# A minibinder against a bacterial GxxExxY protein

A tryptophan on a helix near the N-terminus was the most distinctive residue of this site on a bacterial GxxExxY protein, the target of a 94-residue helical minibinder. All structures and binding outcomes here were computed, and none was tested by experiment.

Target sequence: MRQNALAWLWLMGVRLVPMLHKDLTQRVINAAKAVHAELGAGLSRAFYVKALEIELREAGLMAEVDKPVVVHYRGQKIGELGADICVDNAILVLCVEGDDVKPDEYGRLRALLKGLELEVGLLLRFNGARLDIRRVEALPKNKETAATE

Starting binder: SINPDELNDQELMAVTEDTMIEAAEVAMKIEKYLKKGGDAKKLKKYLKKVKKLIKKNAKLLKADKIDADKMKDLYRISKKYLKKVEKFLKKLEQ

A model of the two together, with the target as the first chain:
Amino acid sequence: MRQNALAWLWLMGVRLVPMLHKDLTQRVINAAKAVHAELGAGLSRAFYVKALEIELREAGLMAEVDKPVVVHYRGQKIGELGADICVDNAILVLCVEGDDVKPDEYGRLRALLKGLELEVGLLLRFNGARLDIRRVEALPKNKETAATE
Amino acid sequence: SINPDELNDQELMAVTEDTMIEAAEVAMKIEKYLKKGGDAKKLKKYLKKVKKLIKKNAKLLKADKIDADKMKDLYRISKKYLKKVEKFLKKLEQ
């Protein structure tokens, strides 16, 4: 049924761009919600990273903590960044401290995604009454105004 | 059942996609009844509007920046209209 509907949309000329790793990101989000519900706000990043690692492994997902990522410019190594968690070699997670998600956190996650040749990451901010979740993709999709028409 | 005001960006994108799938399933049902020679005028009107809803939802998913307010509004509009069409289609199954 769902596959028939996707085929119908394709025949209609509706190019549904699949949301990359939809199910995997939802599983990561569910694990992060469980961490937030248990620990609440106010802890340092390290506590949330470790708790999220535990929840992800309990959910049957692979979690690599503190993964180093080499950054290149014109083929030359210029330094390293750290990814808080890499889930199933597919999703990067950064745990964000403070009262909001700042623009530089988006840039940092995009650099990590590029360095690992991954496409999807999450910024998770545990400080607050609700978990703040931001989806980030490695390269901005061609903007509708600047992209293919 | 789902309150779109409680959804984050990831969840909003997911329900927007699911709404497009649901709308496509409704459109396929309409096309099936059109082949049987049912009330063609009303069925064609429903099909046209369902296709418009699909295109609006698809446009929001393609946008580089998520417009959460528009996604929430379109979700409510789409689900209400699809429920209306589904009720009409169920009467045709009698």

At the start, the binder's first helix ran from the target's Ile29 and Lys33, past Lys22 and Leu16, to that tryptophan, Trp8, which its second helix also touched. Each mutant was made from, and compared with, the best design so far, called the parent.

## 1. Glu17Asp and Lys59Tyr

Glu17Asp with Lys59Tyr yielded a binder predicted to grip the target about as firmly as the parent, which was retained. Glu17 had packed against the target's Leu16 and formed a salt bridge with its Lys22, whereas the shorter aspartate only grazed Leu16 and Val17. Position 59 made no lasting contact either way. The pose shifted, and new contacts, including one from the binder's Tyr81 to the target's Trp8, may have offset the losses.

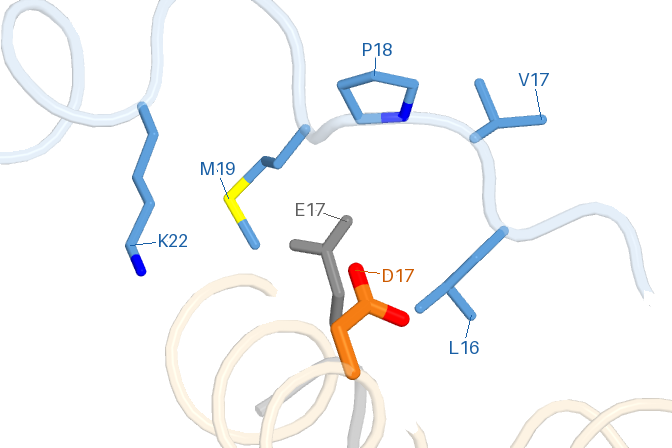
Glu17Asp beside the target's Leu16, Val17 and Lys22, with the old side chain gray, the new one orange and target residues blue. Only one of the repeated predictions is pictured each time, with dashes for its possible hydrogen bonds; the description keeps to bonds found in a majority of the models.

## 2. Glu17Leu, Ile21Met and Ile54Val

According to the prediction, Glu17Leu, Ile21Met and Ile54Val made the binder worse at holding the target, and the mutant was discarded. Leucine could not reproduce Glu17's salt bridge. Ile21 had lain against the target's Arg2, Ala5, Leu6 and Leu16, and Ile54 against its Trp8, Leu9 and Val14. The mutant could not be placed reliably on the target, so its contacts offered no explanation.

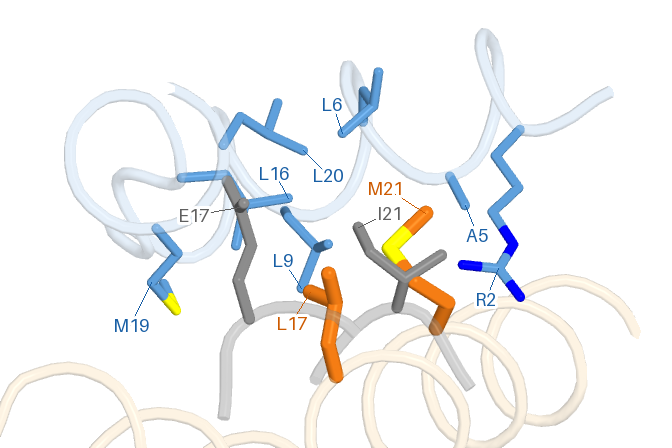
Ile21Met and Glu17Leu near the target's Arg2, Ala5, Leu6, Leu16 and Met19.

## 3. Glu6Arg and Ala14Thr

Together, Glu6Arg and Ala14Thr increased the binder's predicted affinity, and this mutant became the parent. The larger threonine packed against the target's Lys22, which alanine had only brushed, while position 6 lost its backbone hydrogen bond to the target's Arg130. Lys22 also gave up its salt bridges with the binder's Glu17 and Asp18, although its backbone gained a hydrogen bond to the binder's Gln10. This mixed exchange did not clearly account for the gain.

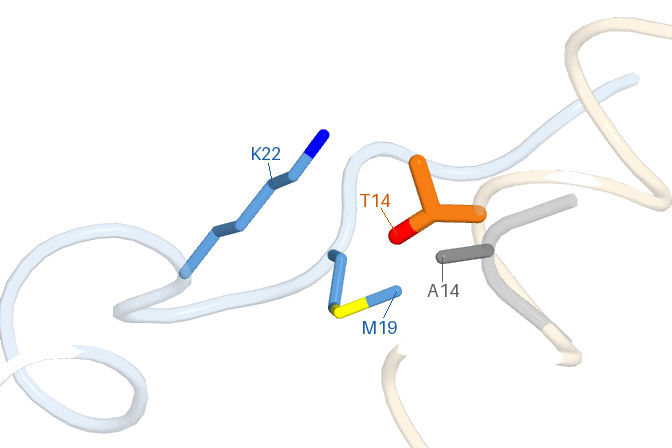
Ala14Thr with the target's Met19 and Lys22.

## 4. Met28Arg

For Met28Arg the computed verdict was better, and the change was carried forward. Arginine, whose long stem can lie along an aromatic ring, packed against the target's Asn4 and Trp8 as methionine had. The differences were remote: the binder's Asn8 moved from the target's Ile133 to its Gln26, and the binder's Asp9 formed hydrogen bonds to that glutamine. Local contacts did not explain the improvement.

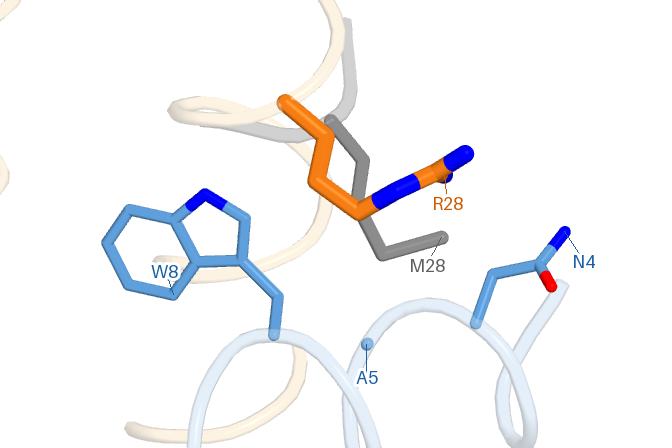
Met28Arg with the target's Asn4, Ala5 and Trp8.

## 5. Arg6Glu and Gln10Val

Arg6Glu with Gln10Val gave a binder expected to grip more firmly than the parent, which it replaced. Gln10 had rested against the target's Lys22 and Gln26. In a shifted pose, valine packed against the target's Ile29, Ile133 and Arg135, a largely hydrocarbon surface that plausibly suited a small branched side chain. The binder's Glu11 took over the hydrogen bonding to Gln26. Position 6, previously out of contact, only skimmed the target's Lys33.

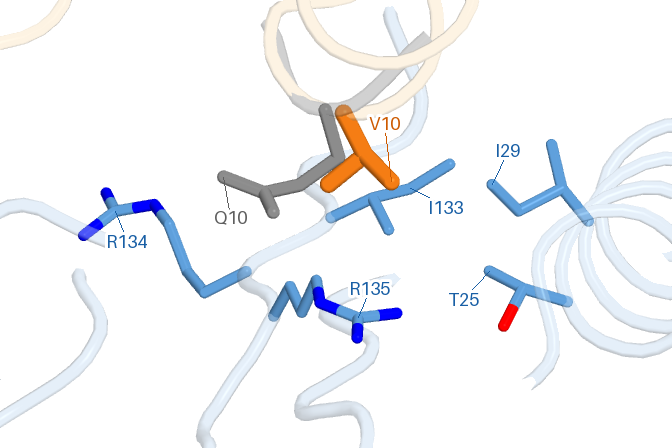
Gln10Val among the target's Ile29, Ile133 and Arg135, with the old binder laid onto the new pose.

## 6. Glu6Asp and Arg28Glu

In the prediction, Glu6Asp and Arg28Glu left the binder far worse at holding the target, so the parent stood. Asp6 lost the faint contact with the target's Lys33. Glu28 still touched the target's Trp8 but no longer its Asn4, and a carboxylate was probably a poor partner for the electron-rich indole ring. Farther along the helix, Val10 lost the target's Ile133 and Glu11 lost its Gln26.

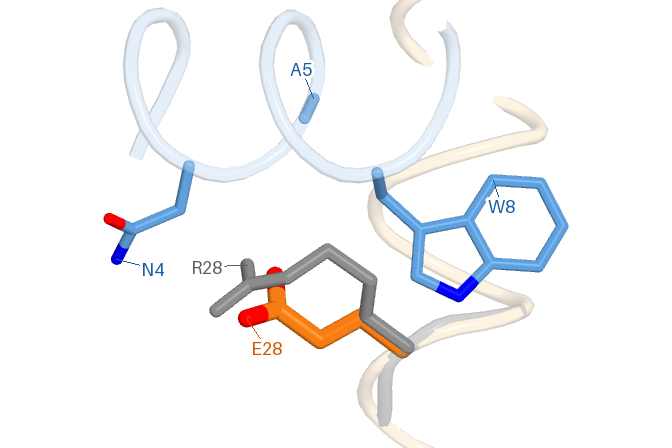
Arg28Glu beside the target's Asn4, Ala5 and Trp8, with the old binder laid onto the new pose.

## 7. Thr14Ala, Met20Val and Lys55Arg

The changes Thr14Ala, Met20Val and Lys55Arg raised the modelled affinity, and all were kept. Alanine packed against the target's Lys22 as threonine had. Val20 retained methionine's contact with the target's Leu9 but released Leu16, which the binder's Glu17 and Ile21 now touched. Arg55 reached the target's Met12, where lysine had made no stable contact. Both repacking around Leu16 and extra cover for Met12 may have helped.

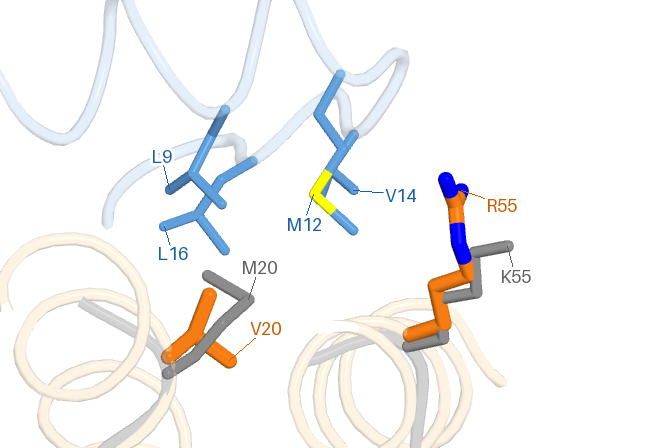
Met20Val and Lys55Arg with the target's Leu9, Met12, Val14 and Leu16.

## 8. Glu11His, Leu61Ile and Lys65Met

Glu11His, Leu61Ile and Lys65Met were together computed to be far worse, and were dropped. Glu11 had hydrogen-bonded to the target's Gln26, packed against Ile29 and paired with Lys33. Histidine, lacking the negative charge, merely brushed Gln26, which seemed the likeliest cause. Position 61 remained at the fringe of the target's Leu16. The pose shifted, and Met65's new packing against the target's Tyr106 and Arg134 did not compensate.

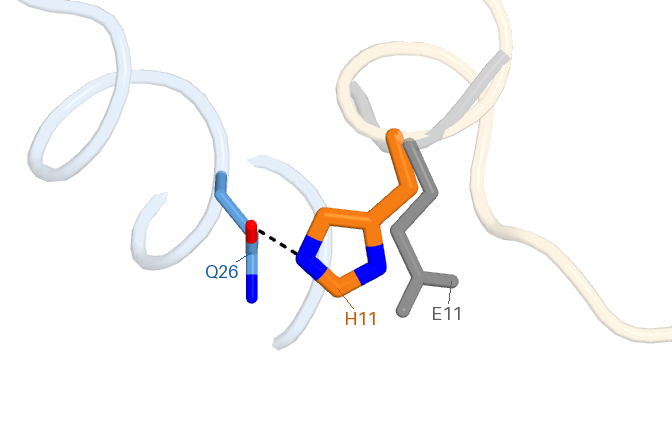
Glu11His beside the target's Gln26, with the old binder laid onto the new pose.

## 9. Ala14Glu and Asp18Gly

Ala14Glu with Asp18Gly produced a binder predicted to grip less firmly, and the parent stayed. The salt bridge to the target's Lys22 effectively moved, as Glu14 gained it and Gly18 lost contact. Meanwhile, the binder's Glu11 came away from the target's Gln26 and Ile29. That loss, or glycine's tendency to loosen a helix, may have outweighed the new ion pair.

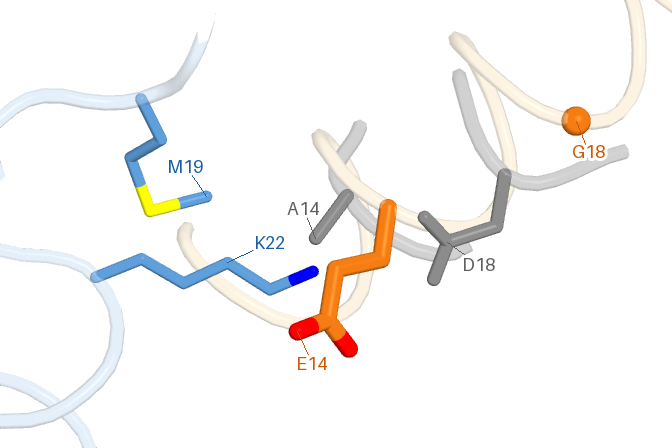
Ala14Glu and Asp18Gly near the target's Met19 and Lys22.

## 10. Ile21Tyr, Ala24Met and Arg28Phe

By the calculation, Ile21Tyr, Ala24Met and Arg28Phe made the binder worse at holding the target, and none was adopted. Tyr21 kept the target's Leu16 but traded Arg2 for Ala5. Met24 touched the same target residues as alanine had: Ala5, Trp8 and Leu9. Phe28 kept the target's Trp8 but lost Asn4, and the binder's Glu25 left the target's Met1. The added bulk apparently bought no broader contact.

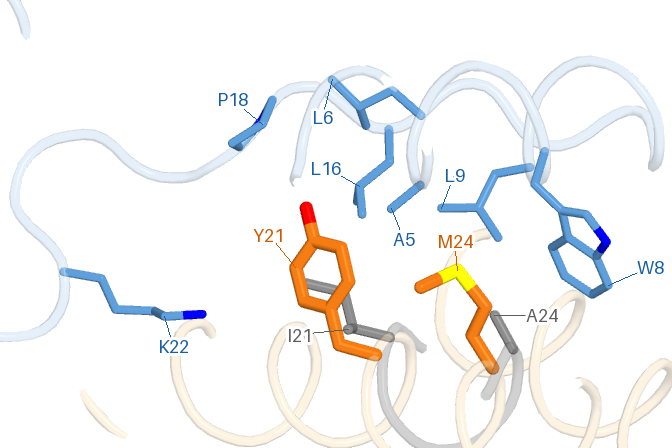
Ile21Tyr and Ala24Met with the target's Ala5, Trp8, Leu9 and Leu16.

## 11. Val10Gln and Arg28Met

Val10Gln and Arg28Met sharply decreased the predicted affinity, leaving the parent in place. Glutamine kept valine's contact with the target's Arg135 but lost Ile29. Met28 retained the target's Asn4 and Trp8 and added Ala5, which the binder's Ala24 released. Putting a polar amide in place of valine seemed the more probable cause, though the changes were not tested separately here.

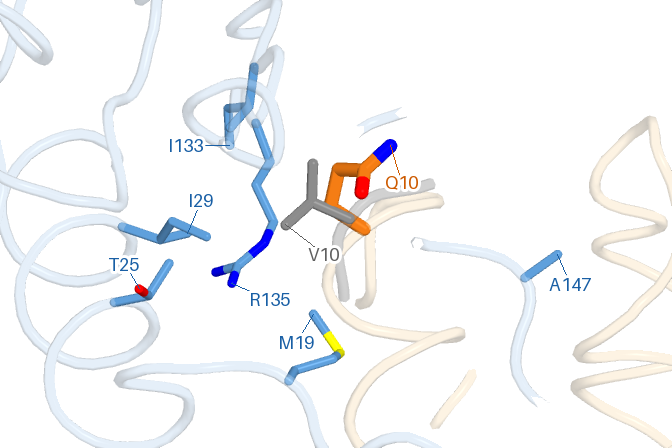
Val10Gln among the target's Thr25, Ile29, Ile133 and Arg135.

## 12. Ala23Gly and Arg28Met

For Ala23Gly with Arg28Met the prediction was better, and the mutant became the parent. Position 23 had no persistent target contact before or after. Methionine again added the target's Ala5 to Asn4 and Trp8, this time without losses elsewhere. The result pointed to Val10Gln as the previous mutant's liability. Arginine had earlier beaten methionine here, however, so the preference may have depended on the surrounding sequence, and a contribution from Gly23 could not be excluded.

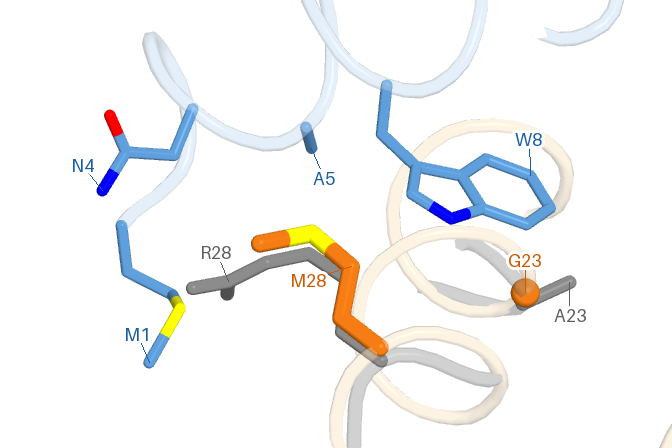
Arg28Met and Ala23Gly with the target's Met1, Asn4, Ala5 and Trp8.

## 13. Ala27Leu and Leu61Met

Ala27Leu with Leu61Met yielded a binder modelled to grip less firmly, and it was set aside. Ala27 had sat against the target's Trp8, whereas leucine met Met12 instead. The binder's Ala24, Glu31 and Lys51 also lost packing or hydrogen bonding with Trp8, suggesting that the larger side chain disturbed the fit around the ring. Met61's closer packing against the target's Leu16 did not make up the difference.

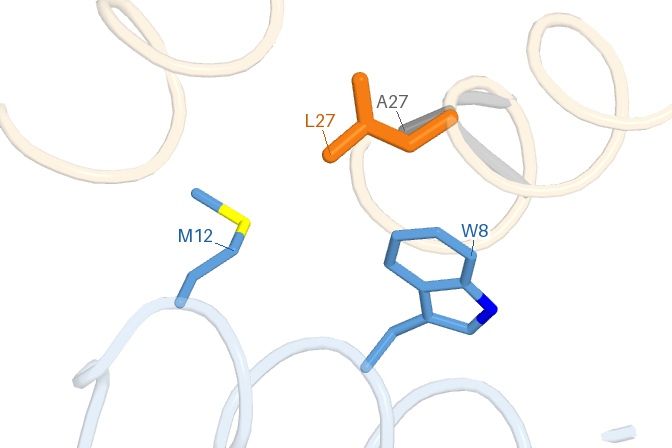
Ala27Leu with the target's Trp8 and Met12.

## 14. Ala14Gly and Val20Arg

According to the model, Ala14Gly and Val20Arg made the binder far worse at holding the target, and both were rejected. Without alanine's methyl group, position 14 scarcely reached the target's Lys22. Arg20 kept the target's Leu9 and added Leu16, but brought a charge to a hydrophobic surface, probably at a cost in desolvation. The binder's Glu17 also lost the target's Pro18 and its hydrogen bond to the Met19 backbone.

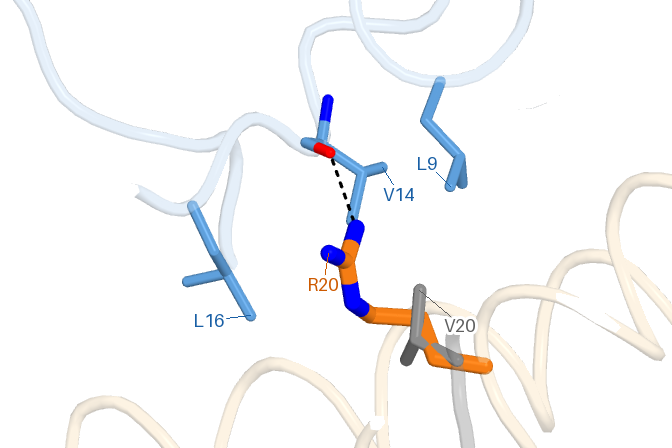
Val20Arg with the target's Leu9, Val14 and Leu16.

## 15. Val10Ile, Glu17Trp and Lys51Trp

Val10Ile, Glu17Trp and Lys51Trp greatly lowered the expected affinity, and the parent was kept. Ile10 held the target's Ile29 and Arg135 but lost Ile133. Trp17 spread onto the target's Arg2 and Leu6, but forfeited the Lys22 salt bridge and exchanged a hydrogen bond to the Met19 backbone for one to Val17. Trp51 added the target's Val14 to Trp8 and Met12, while the binder's Ile54 and Arg55 lost Met12. The larger side chains seemingly gained reach at the expense of fit.

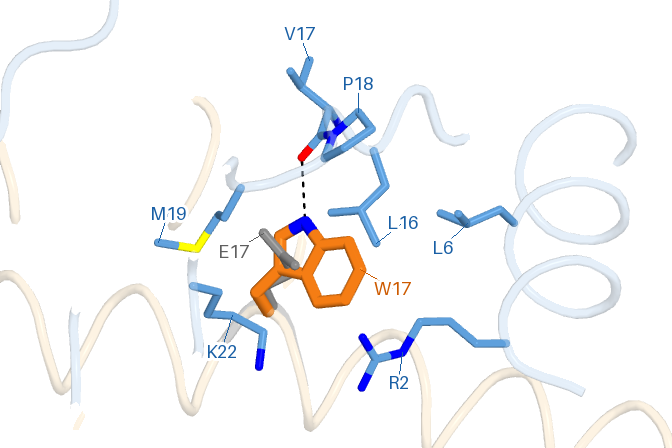
Glu17Trp with the target's Arg2, Leu6, Leu16, Val17, Met19 and Lys22.

## The final design and what the predictions favored

The best design was mutant 12: SINPDELNDVELMAVTEDTVIEGAEVAMKIEKYLKKGGDAKKLKKYLKKVKKLIRKNAKLLKADKIDADKMKDLYRISKKYLKKVEKFLKKLEQ

It differed from the start by Gln10Val, Met20Val, Ala23Gly and Lys55Arg, and was predicted to bind far better, with a confidently modelled interface.

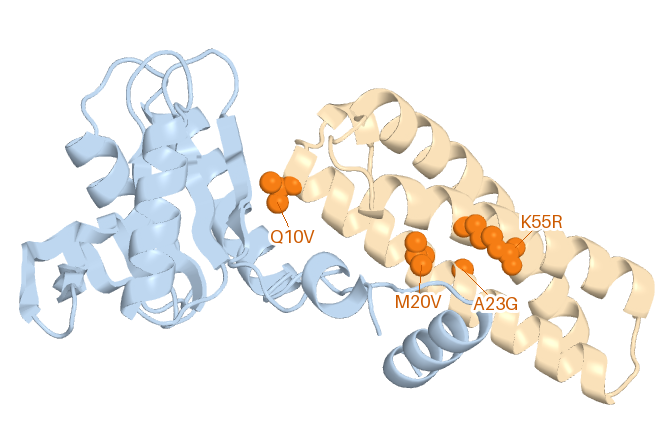
The final complex, with the target pale blue, the binder pale orange and side chains that differ from the start as orange spheres.

Most changes were tested in groups, so individual preferences remained inferences. Around the target's Trp8, the predictions favored small alanines at binder positions 24 and 27, a long, flexible methionine or arginine at 28, and Glu31 as a hydrogen-bond partner. The binder's Lys51 and Ile54 covered both Trp8 and the target's Met12, with Arg55 adding to the latter. Compact hydrophobic residues suited binder positions 20 and 21, against the target's Leu9 and Leu16, and valine suited position 10, against its Ile29 and Ile133.

On the polar stretch, the predictions favored Glu11 facing the target's Gln26 and Lys33, and Glu17 and Asp18 beside its Lys22, with alanine or threonine at binder position 14. They disfavored mutants that removed the acid at 11, 17 or 18, put glycine at 14, placed glutamine at 10, arginine at 20 or glutamate at 28, or added bulk where smaller side chains already fitted.